# A minibinder for a bacterial M17 leucyl aminopeptidase

Our target is a bacterial peptidase M17 leucyl aminopeptidase N-terminal domain-containing protein.

Target sequence: MAMLSIDPYPKIDFIEDIQTDLIFTTLFEDLGAPKGIAGMVDWRLNGFISHTMLDQKVHGTFRECTLMPLDPPFQSSRLCIVGLGSWRSYNSLQLKRLLPMLLRTIMHLKPTACLVCIPKLLKESYKNETQAIVSEFFSEIDIDIKIDIQTTPIA

Starting binder: GKSKRWSESVIFNLGKDEGYLDLDDKIEKGEITEEEFEKELEKLKKKGEEKLERMKKRNPGYSKRFKEFFEAIKDFVENELKFLREKFEEKKKQ

In silico complex, binder last:
């Protein structure tokens, strides 16, 4: 049973409390540090993500995908960090190219439920374009995984 | 708080550096022979197994979360390898 939830406003004041077993968040290769949701997660990890970027272990290149465990207080036991490449190149085409790889990763990791945090496009061609692209992609998917999707400004 | 962050914090790269996406691209483009595919697939399998074993050695006293994490990695690697083989066999029929 697939359950899709897309929220145009961030309701993630306490991302550690969200009841999932997998969180997806994103990184850009050229912003120097995690931003938005990834920044909120990094802050709770005392800058661990930032340190791995400085150590050249995580880069944020397009479709890079990095899995790490999460310790309490996170309810989710796992974090997947997805690279988006250059933030200046982030557009609707790049988002559409990302989604098949994201779904593939979800299916192959087999979570019961996951939270997917996707930054809003810098320039939306129409109101809520990011939400529309993601919703359209997942509306055709019949999988037995609960997917909760959040879209937030990049910074 | 003791500084055990590295022994408890493991990172497993699933994307570009692990080669799964590169092999997928080659299959899609038809730029790989059956002999080359078998070699690349075996290399990916071996790399994944070796990395998982190294991570397990670094974390010998498994917590429930680490056990779940290692199982997820094992599942992912197996599912990726199966996906790539199925894709190659499907393309070969065309």
């Amino acid at each position: 049973m697939a359950m899709l939830s897309i929220d145009p406003y961030p309701k993630i004041d306490f991302i550690e409390d969200i009841q999932t077993d997998l969180i997806f968040t994103t990184l850009f290769e050229d912003l120097g540090a995690p931003k938005g949701i990834a920044g909120m997660v990094d802050w709770r990890l005392n800058g661990f993500i930032s340190h791995t970027m400085l150590d050249q272990k995580v880069h944020g290149t397009f479709r890079e995908c990095t899995l790490m465990p999460l310790d309490p207080p996170f309810q989710s036991s796992r974090l997947c960090i997805v690279g988006l490449g250059s933030w200046r190149s982030y557009n609707s085409l790049q988002l559409k190219r990302l989604l098949p790889m994201l779904l593939r990763t979800i299916m192959h990791l087999k979570p019961t439920a996951c939270l997917v945090c996707i930054p809003k496009l810098l320039k939306e061609s129409y109101k809520n374009e990011t939400q529309a692209i993601v919703s359209e992609f997942f509306s055709e998917i019949d999988i037995d995984i609960k997917i909760d999707i959040q879209t937030t400004p990049i910074a | 708080g003791k500084s055990k962050r590295w022994s408890e914090s493991v990172i497993f790269n699933l994307g570009k550096d692990e080669g799964y996406l590169d092999l997928d691209d080659k299959i899609e483009k038809g730029e790989i022979t059956e002999e080359e595919f078998e070699k690349e697939l075996e290399k990916l399998k071996k790399k994944g197994e070796e990395k998982l074993e190294r991570m397990k050695k670094r974390n010998p006293g498994y917590s429930k979360r680490f056990k779940e994490f290692f199982e997820a990695i094992k599942d992912f690697v197996e599912n990726e390898l199966k996906f790539l083989r199925e894709k190659f066999e499907e393309k070969k029929k065309q």

Every structure and outcome here is predicted by computation rather than measured.

## The helix and loop contacts

We begin with D25G+F69Y. The binder's Asp25 forms a salt bridge with target Arg63, and its Phe69 packs against target Leu67, Met68, Pro69 and Arg78. With these replacements, the model appears to underperform the current lead, our starting binder. Glycine loses the bridge and may loosen its helix, while tyrosine hydrogen-bonds to the target's Leu67 backbone but leaves Arg78. Either could be responsible.

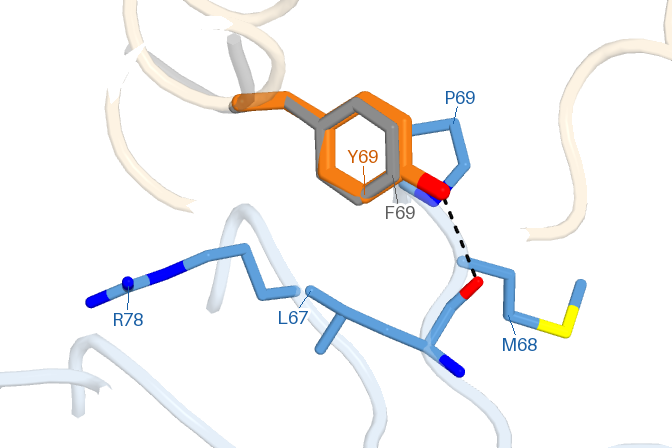
F69Y beside target Leu67, Met68, Pro69 and Arg78, with the old side chain gray, the new one orange and the target's residues blue. Here and below, any dashes link polar atoms that lie close in one sampled model; only those that persist from model to model count as bonds in the text.

Next is W6Q+F83E. Trp6 rests on target Phe48, and Phe83 on target Arg104 and His108. We annotate the pair as strongly affinity-reducing in prediction. Glutamine finds no lasting contact. Glutamate bonds to both old partners, yet those polar contacts seemingly cannot repay the loss of two aromatic rings.

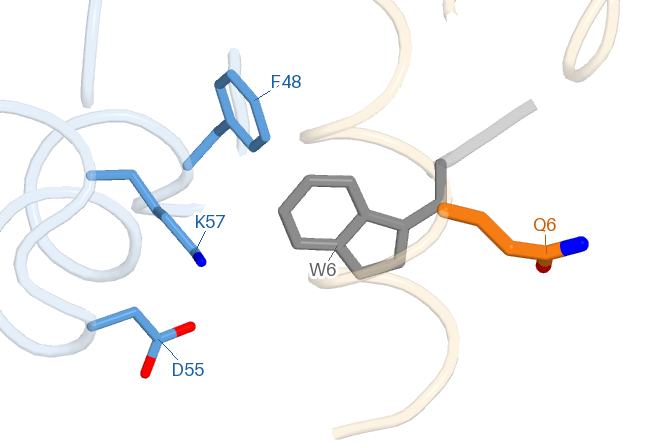
W6Q with target Phe48, Asp55 and Lys57.

Now take R65Y+L84Y. Arg65 hydrogen-bonds to the target backbone at Leu70, Phe74 and Ser76, while Leu84 only brushes target Arg104. When you put these in, predicted affinity falls sharply. Tyr65 merely grazes the loop, Tyr84 hydrogen-bonds to Arg104, and the binder's Asn79 and Phe83 lose contacts with target His108. Either ring may unsettle their shared helix.

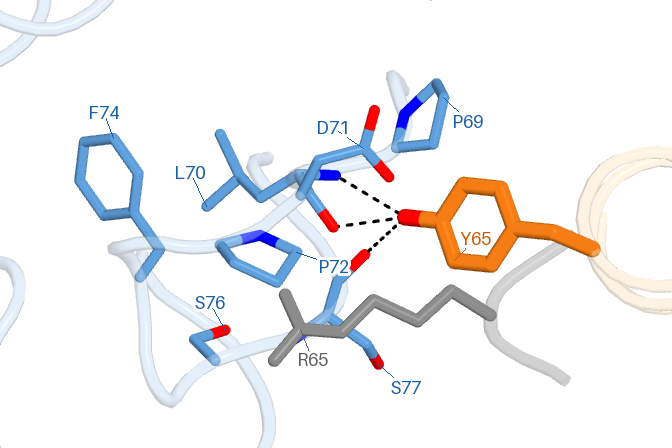
R65Y at the target's Pro69 to Ser77 segment.

In W6H+F12L, Trp6 leaves target Phe48 again, and we replace Phe12, whose backbone pairs with target Leu67. The mutant's predicted class is strongly affinity-reducing. Histidine touches target Leu45 and Phe48, and leucine keeps the pairing and packs on Leu67. These local contacts don't explain the drop, though the same His108 contacts disappear.

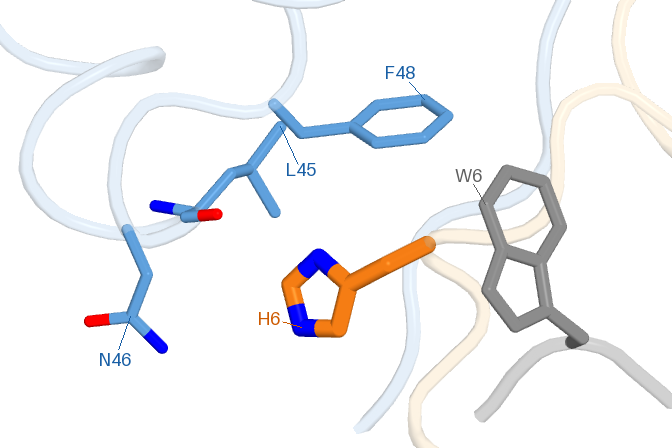
W6H, overlaid on the new pose, with target Leu45, Asn46 and Phe48.

R5V+R65K replaces Arg5, which has no steady partner, and the loop-binding Arg65. This model appears to match the current lead. Valine stays unengaged, and lysine trades the backbone bonds for a salt bridge with target Asp71. Perhaps a long, positive side chain is enough here.

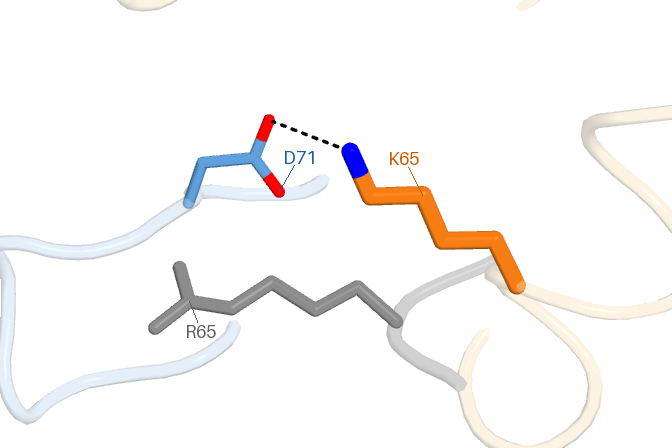
R65K, overlaid on the new pose, with target Asp71.

R5F+S9W changes two loop residues that make no regular target contact. The predicted annotation is affinity-neutral. Phe5 finds no partner and Trp9 only skims target Leu67 and Pro69, so the added bulk probably buries little.

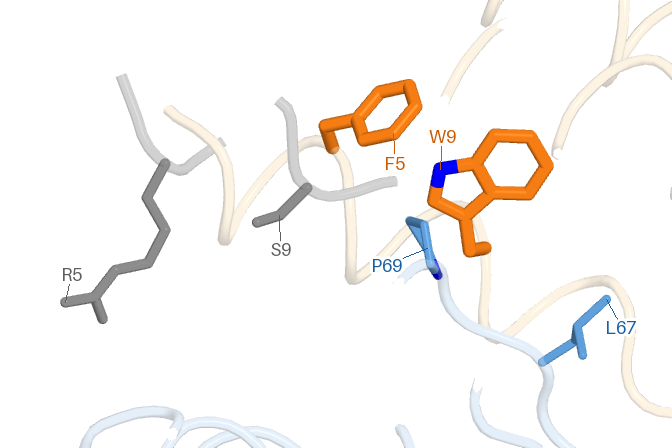
S9W and R5F, overlaid on the new pose, with target Leu67 and Pro69.

## The patch around target His108

S9T+F76D changes the unengaged Ser9 along with Phe76, which lies against target Thr105, His108 and Leu109. Put these in, and expected affinity plunges. The complex cannot be modelled with confidence, so we have no new contacts to read. A charge forced against a largely nonpolar patch is the likelier culprit.

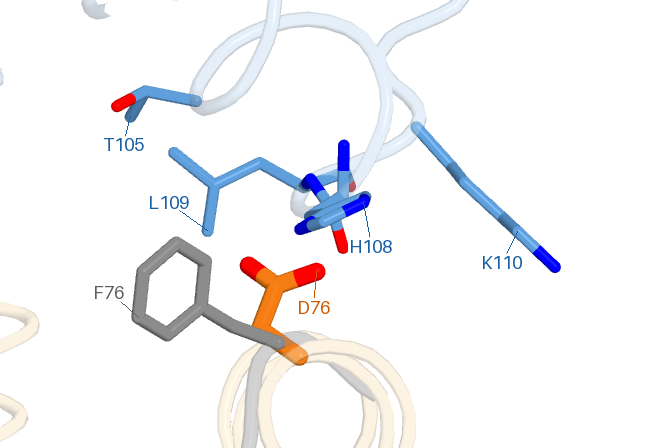
F76D, laid onto the earlier pose, with target Thr105, His108, Leu109 and Lys110.

S9W+F83V revisits Ser9 and removes the ring covering target Arg104 and His108. Its predicted class is strongly affinity-reducing. Trp9 has no steady contact, and valine scarcely reaches Arg104. Since S9W was tolerated earlier, suspicion falls on the shortened side chain at 83.

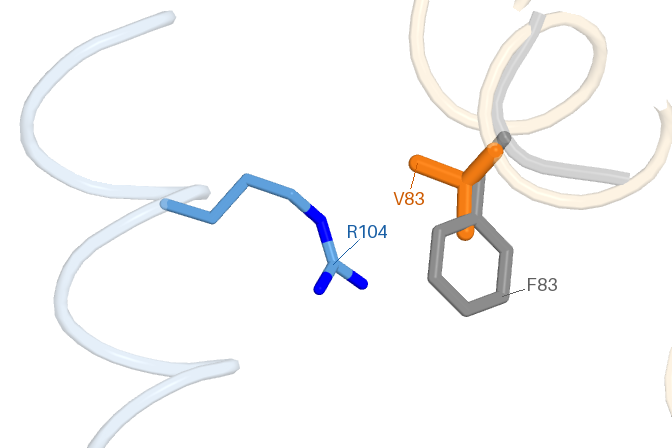
F83V, overlaid on the new pose, with target Arg104.

## The target strand and its flanks

Consider I11L+G15N. Ile11 packs against target Phe48, Thr52 and Thr66, while Gly15 just grazes target Arg63 and Cys65. With this pair, the binder is predicted to outbind the current lead. Leucine additionally reaches target Val58 and Met68, and asparagine hydrogen-bonds to the backbone of Arg63 and Cys65. Fuller packing and a better-fastened strand could both help, although the binder's Asp25 loses its bridge. We carry both forward.

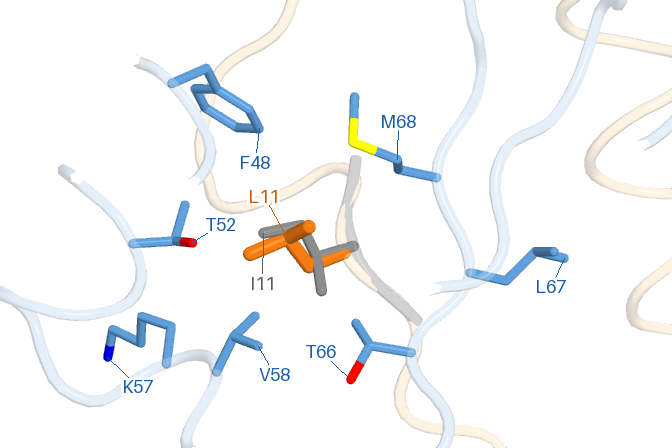
I11L among target Phe48, Thr52, Val58, Thr66 and Met68.

The next round is A72S+F76W. Ala72 touches target Arg78, and Phe76 covers target Thr105, His108 and Leu109. We annotate this as affinity-neutral in the model. Serine keeps Arg78, and tryptophan keeps His108 and Leu109, suggesting that another aromatic ring can serve. The lead stays unchanged.

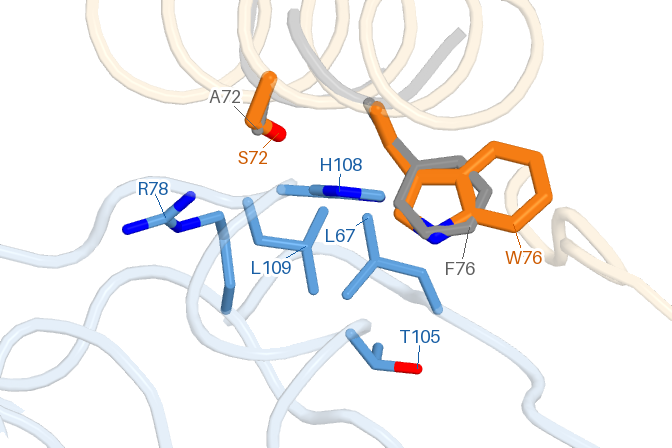
F76W and A72S with target Arg78, Thr105, His108 and Leu109.

F12L+F69E alters the strand residue paired with target Leu67 and the ring lying on target Leu67, Met68 and Pro69. When you add these, computed affinity drops steeply. Leucine preserves the pairing, but glutamate has no stable contact, as we might expect of a charge facing a greasy surface. Still, F12L has now accompanied two large losses.

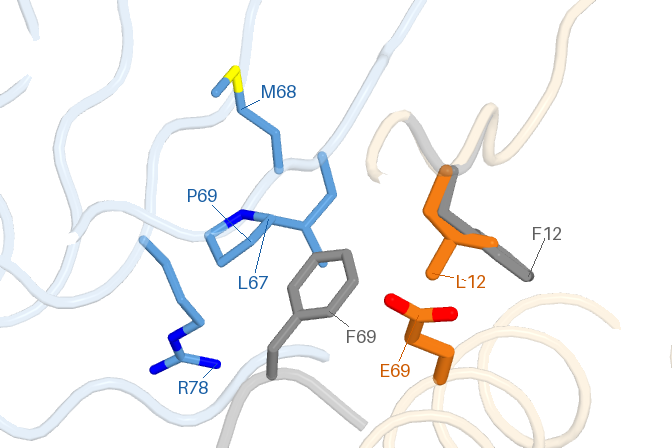
F12L and F69E with target Leu67, Met68, Pro69 and Arg78.

D17P+F66Y replaces two residues with no steady target contact in the current lead. The predicted classification is affinity-enhancing. Tyrosine packs against target Pro69. Proline touches nothing consistently but may stiffen its loop, and the binder's Leu21 now meets target Arg63 and Met101. We cannot divide the credit, and both replacements stay.

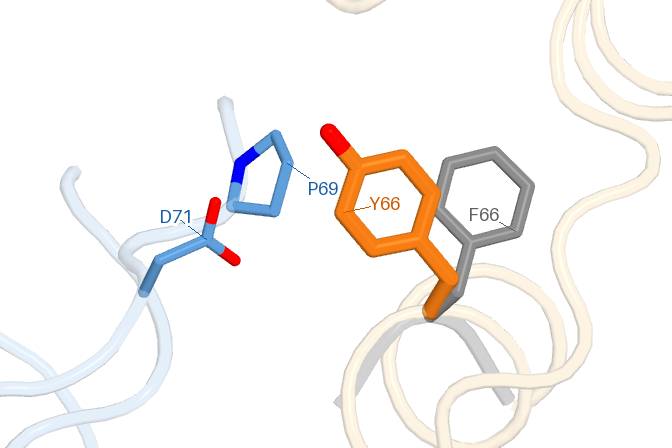
F66Y with target Pro69 and Asp71.

Now F69E+E80R. Phe69 spans target Leu67 to Pro69 plus Arg78, while Glu80 bridges to target Arg104 and hydrogen-bonds to His108. This model appears to fall far short of the current lead. Glu69 retains only Arg78, and Arg80 hardly reaches His108. Lost nonpolar packing and a positive charge near Arg104 probably both hurt.

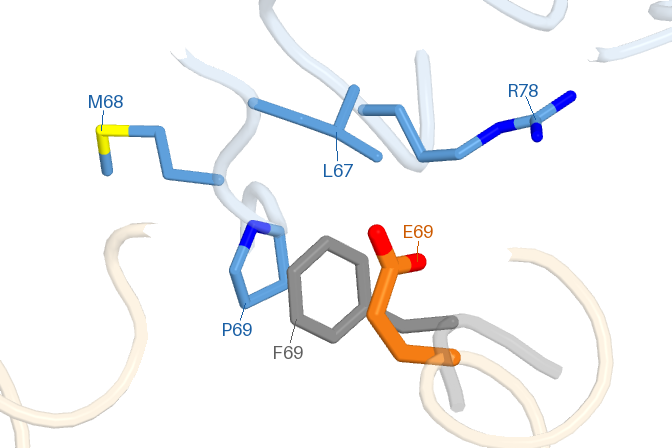
F69E with target Leu67, Met68, Pro69 and Arg78.

In K4R+F76M, the outgoing Lys4 pairs with target Asp71, and Phe76 sits on target Thr105, His108 and Leu109. The predicted annotation is strongly affinity-reducing. Arginine loses the salt bridge, while methionine touches target Leu67, His108 and Leu109 but not Thr105. Tryptophan was tolerated without that contact too, so the missing ring may matter more, though K4R could share the blame.

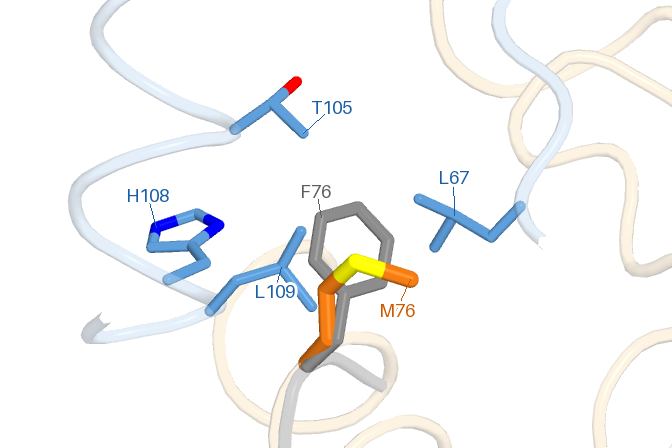
F76M with target Leu67, Thr105, His108 and Leu109.

L11M+L14A changes Leu11, nestled among target Phe48, Thr52, Thr66 and Met68, and Leu14, which packs on target Cys65 and Leu67. Put these in, and modelled affinity falls a long way. Methionine keeps all its predecessor's partners. Alanine holds the backbone bond to Cys65 but cannot reach Leu67, making that lost packing the likelier cause.

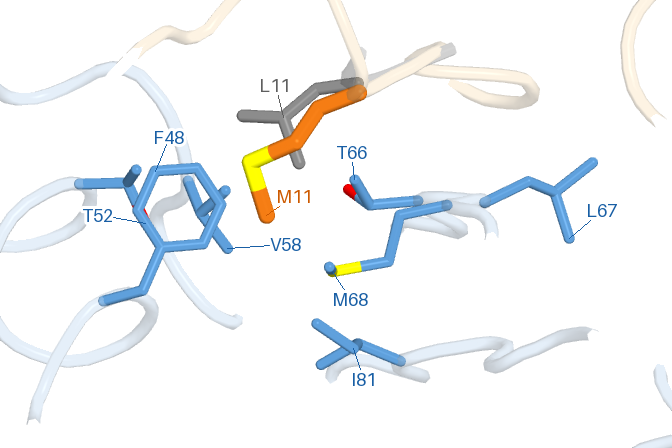
L11M among target Phe48, Thr52, Val58, Thr66 and Met68.

## The two ends of the strand

We turn to W6Y+N13P. Trp6 now contacts target Leu45, Phe48 and Met68 through Leu70, and Asn13 hydrogen-bonds to target Thr66. The mutant is classed as affinity-enhancing in prediction. Tyrosine keeps Leu45, Phe48 and Met68 and adds a hydrogen bond to the target's Asp71 backbone. Proline gives up the Thr66 bond but may restrain the strand in a useful shape. Both join the lead.

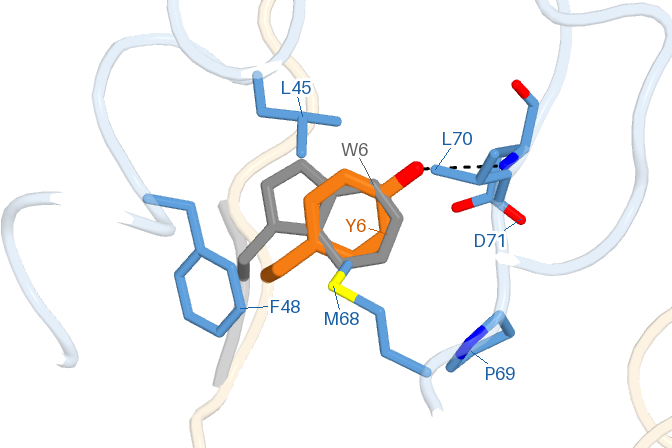
W6Y with target Leu45, Phe48 and Met68 through Asp71.

D25L+F69W replaces Asp25, again bridged to target Arg63, and Phe69, on target Leu67, Met68, Pro69 and Arg78. With these, the binder is expected to underperform the current lead. Leucine finds no steady partner, and tryptophan misses Arg78. That echoes our opening round, and again we cannot separate the lost bridge from the larger ring.

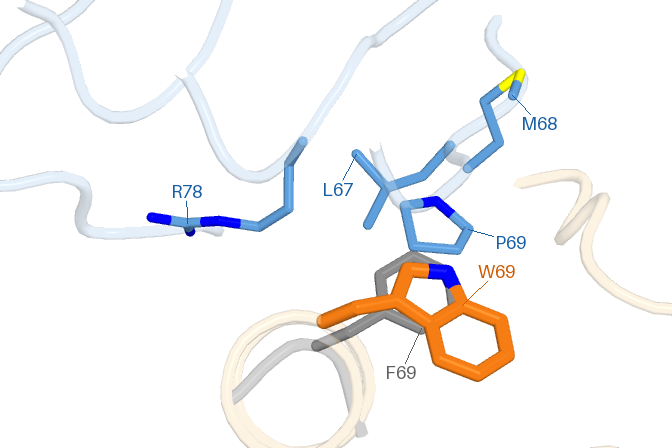
F69W with target Leu67, Met68, Pro69 and Arg78.

## What this target wants

The best design carries W6Y+I11L+N13P+G15N+D17P+F66Y. It has a confidently modelled interface and is predicted to bind far better than the start.

Final binder: GKSKRYSESVLFPLNKPEGYLDLDDKIEKGEITEEEFEKELEKLKKKGEEKLERMKKRNPGYSKRYKEFFEAIKDFVENELKFLREKFEEKKKQ

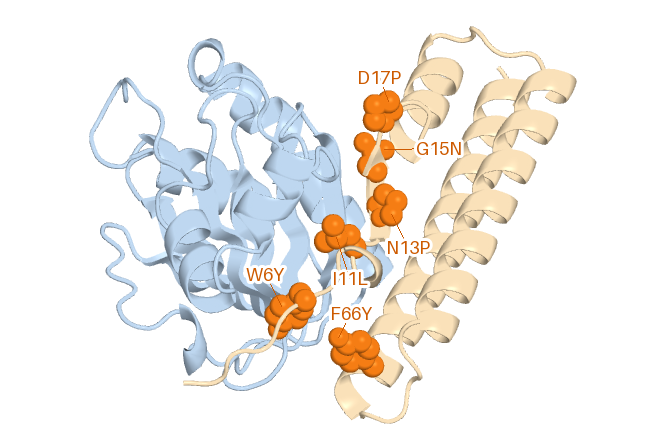
The final complex, with the target pale blue, the binder pale orange and side chains that differ from the start as orange spheres.

The predictions favor a binder strand whose Phe12, Leu14 and Asn15 hydrogen-bond to the target backbone from Arg63 to Leu67, with leucine side chains at 11 and 14 supplying nonpolar packing. Beside it, they favor binder tyrosines at 6 and 66, against target Phe48 and Pro69 respectively, and prolines at 13 and 17, though each arrived with a partner.

On the binder's helix, the models prefer phenylalanine at 69 over the target strand, an aromatic ring at 76 against target His108 and Leu109, and phenylalanine at 83 over target Arg104 and His108. Arginine or lysine suits binder position 65, while acids at 24, 25 and 80 complement target Arg104 and Arg63.

Because replacements came in pairs, the warnings are inferences too: avoid acids in place of those helix rings, smaller side chains at binder positions 12, 14 and 83, and charge reversal at 80. Extra bulk at 5 and 9 is predicted to buy nothing.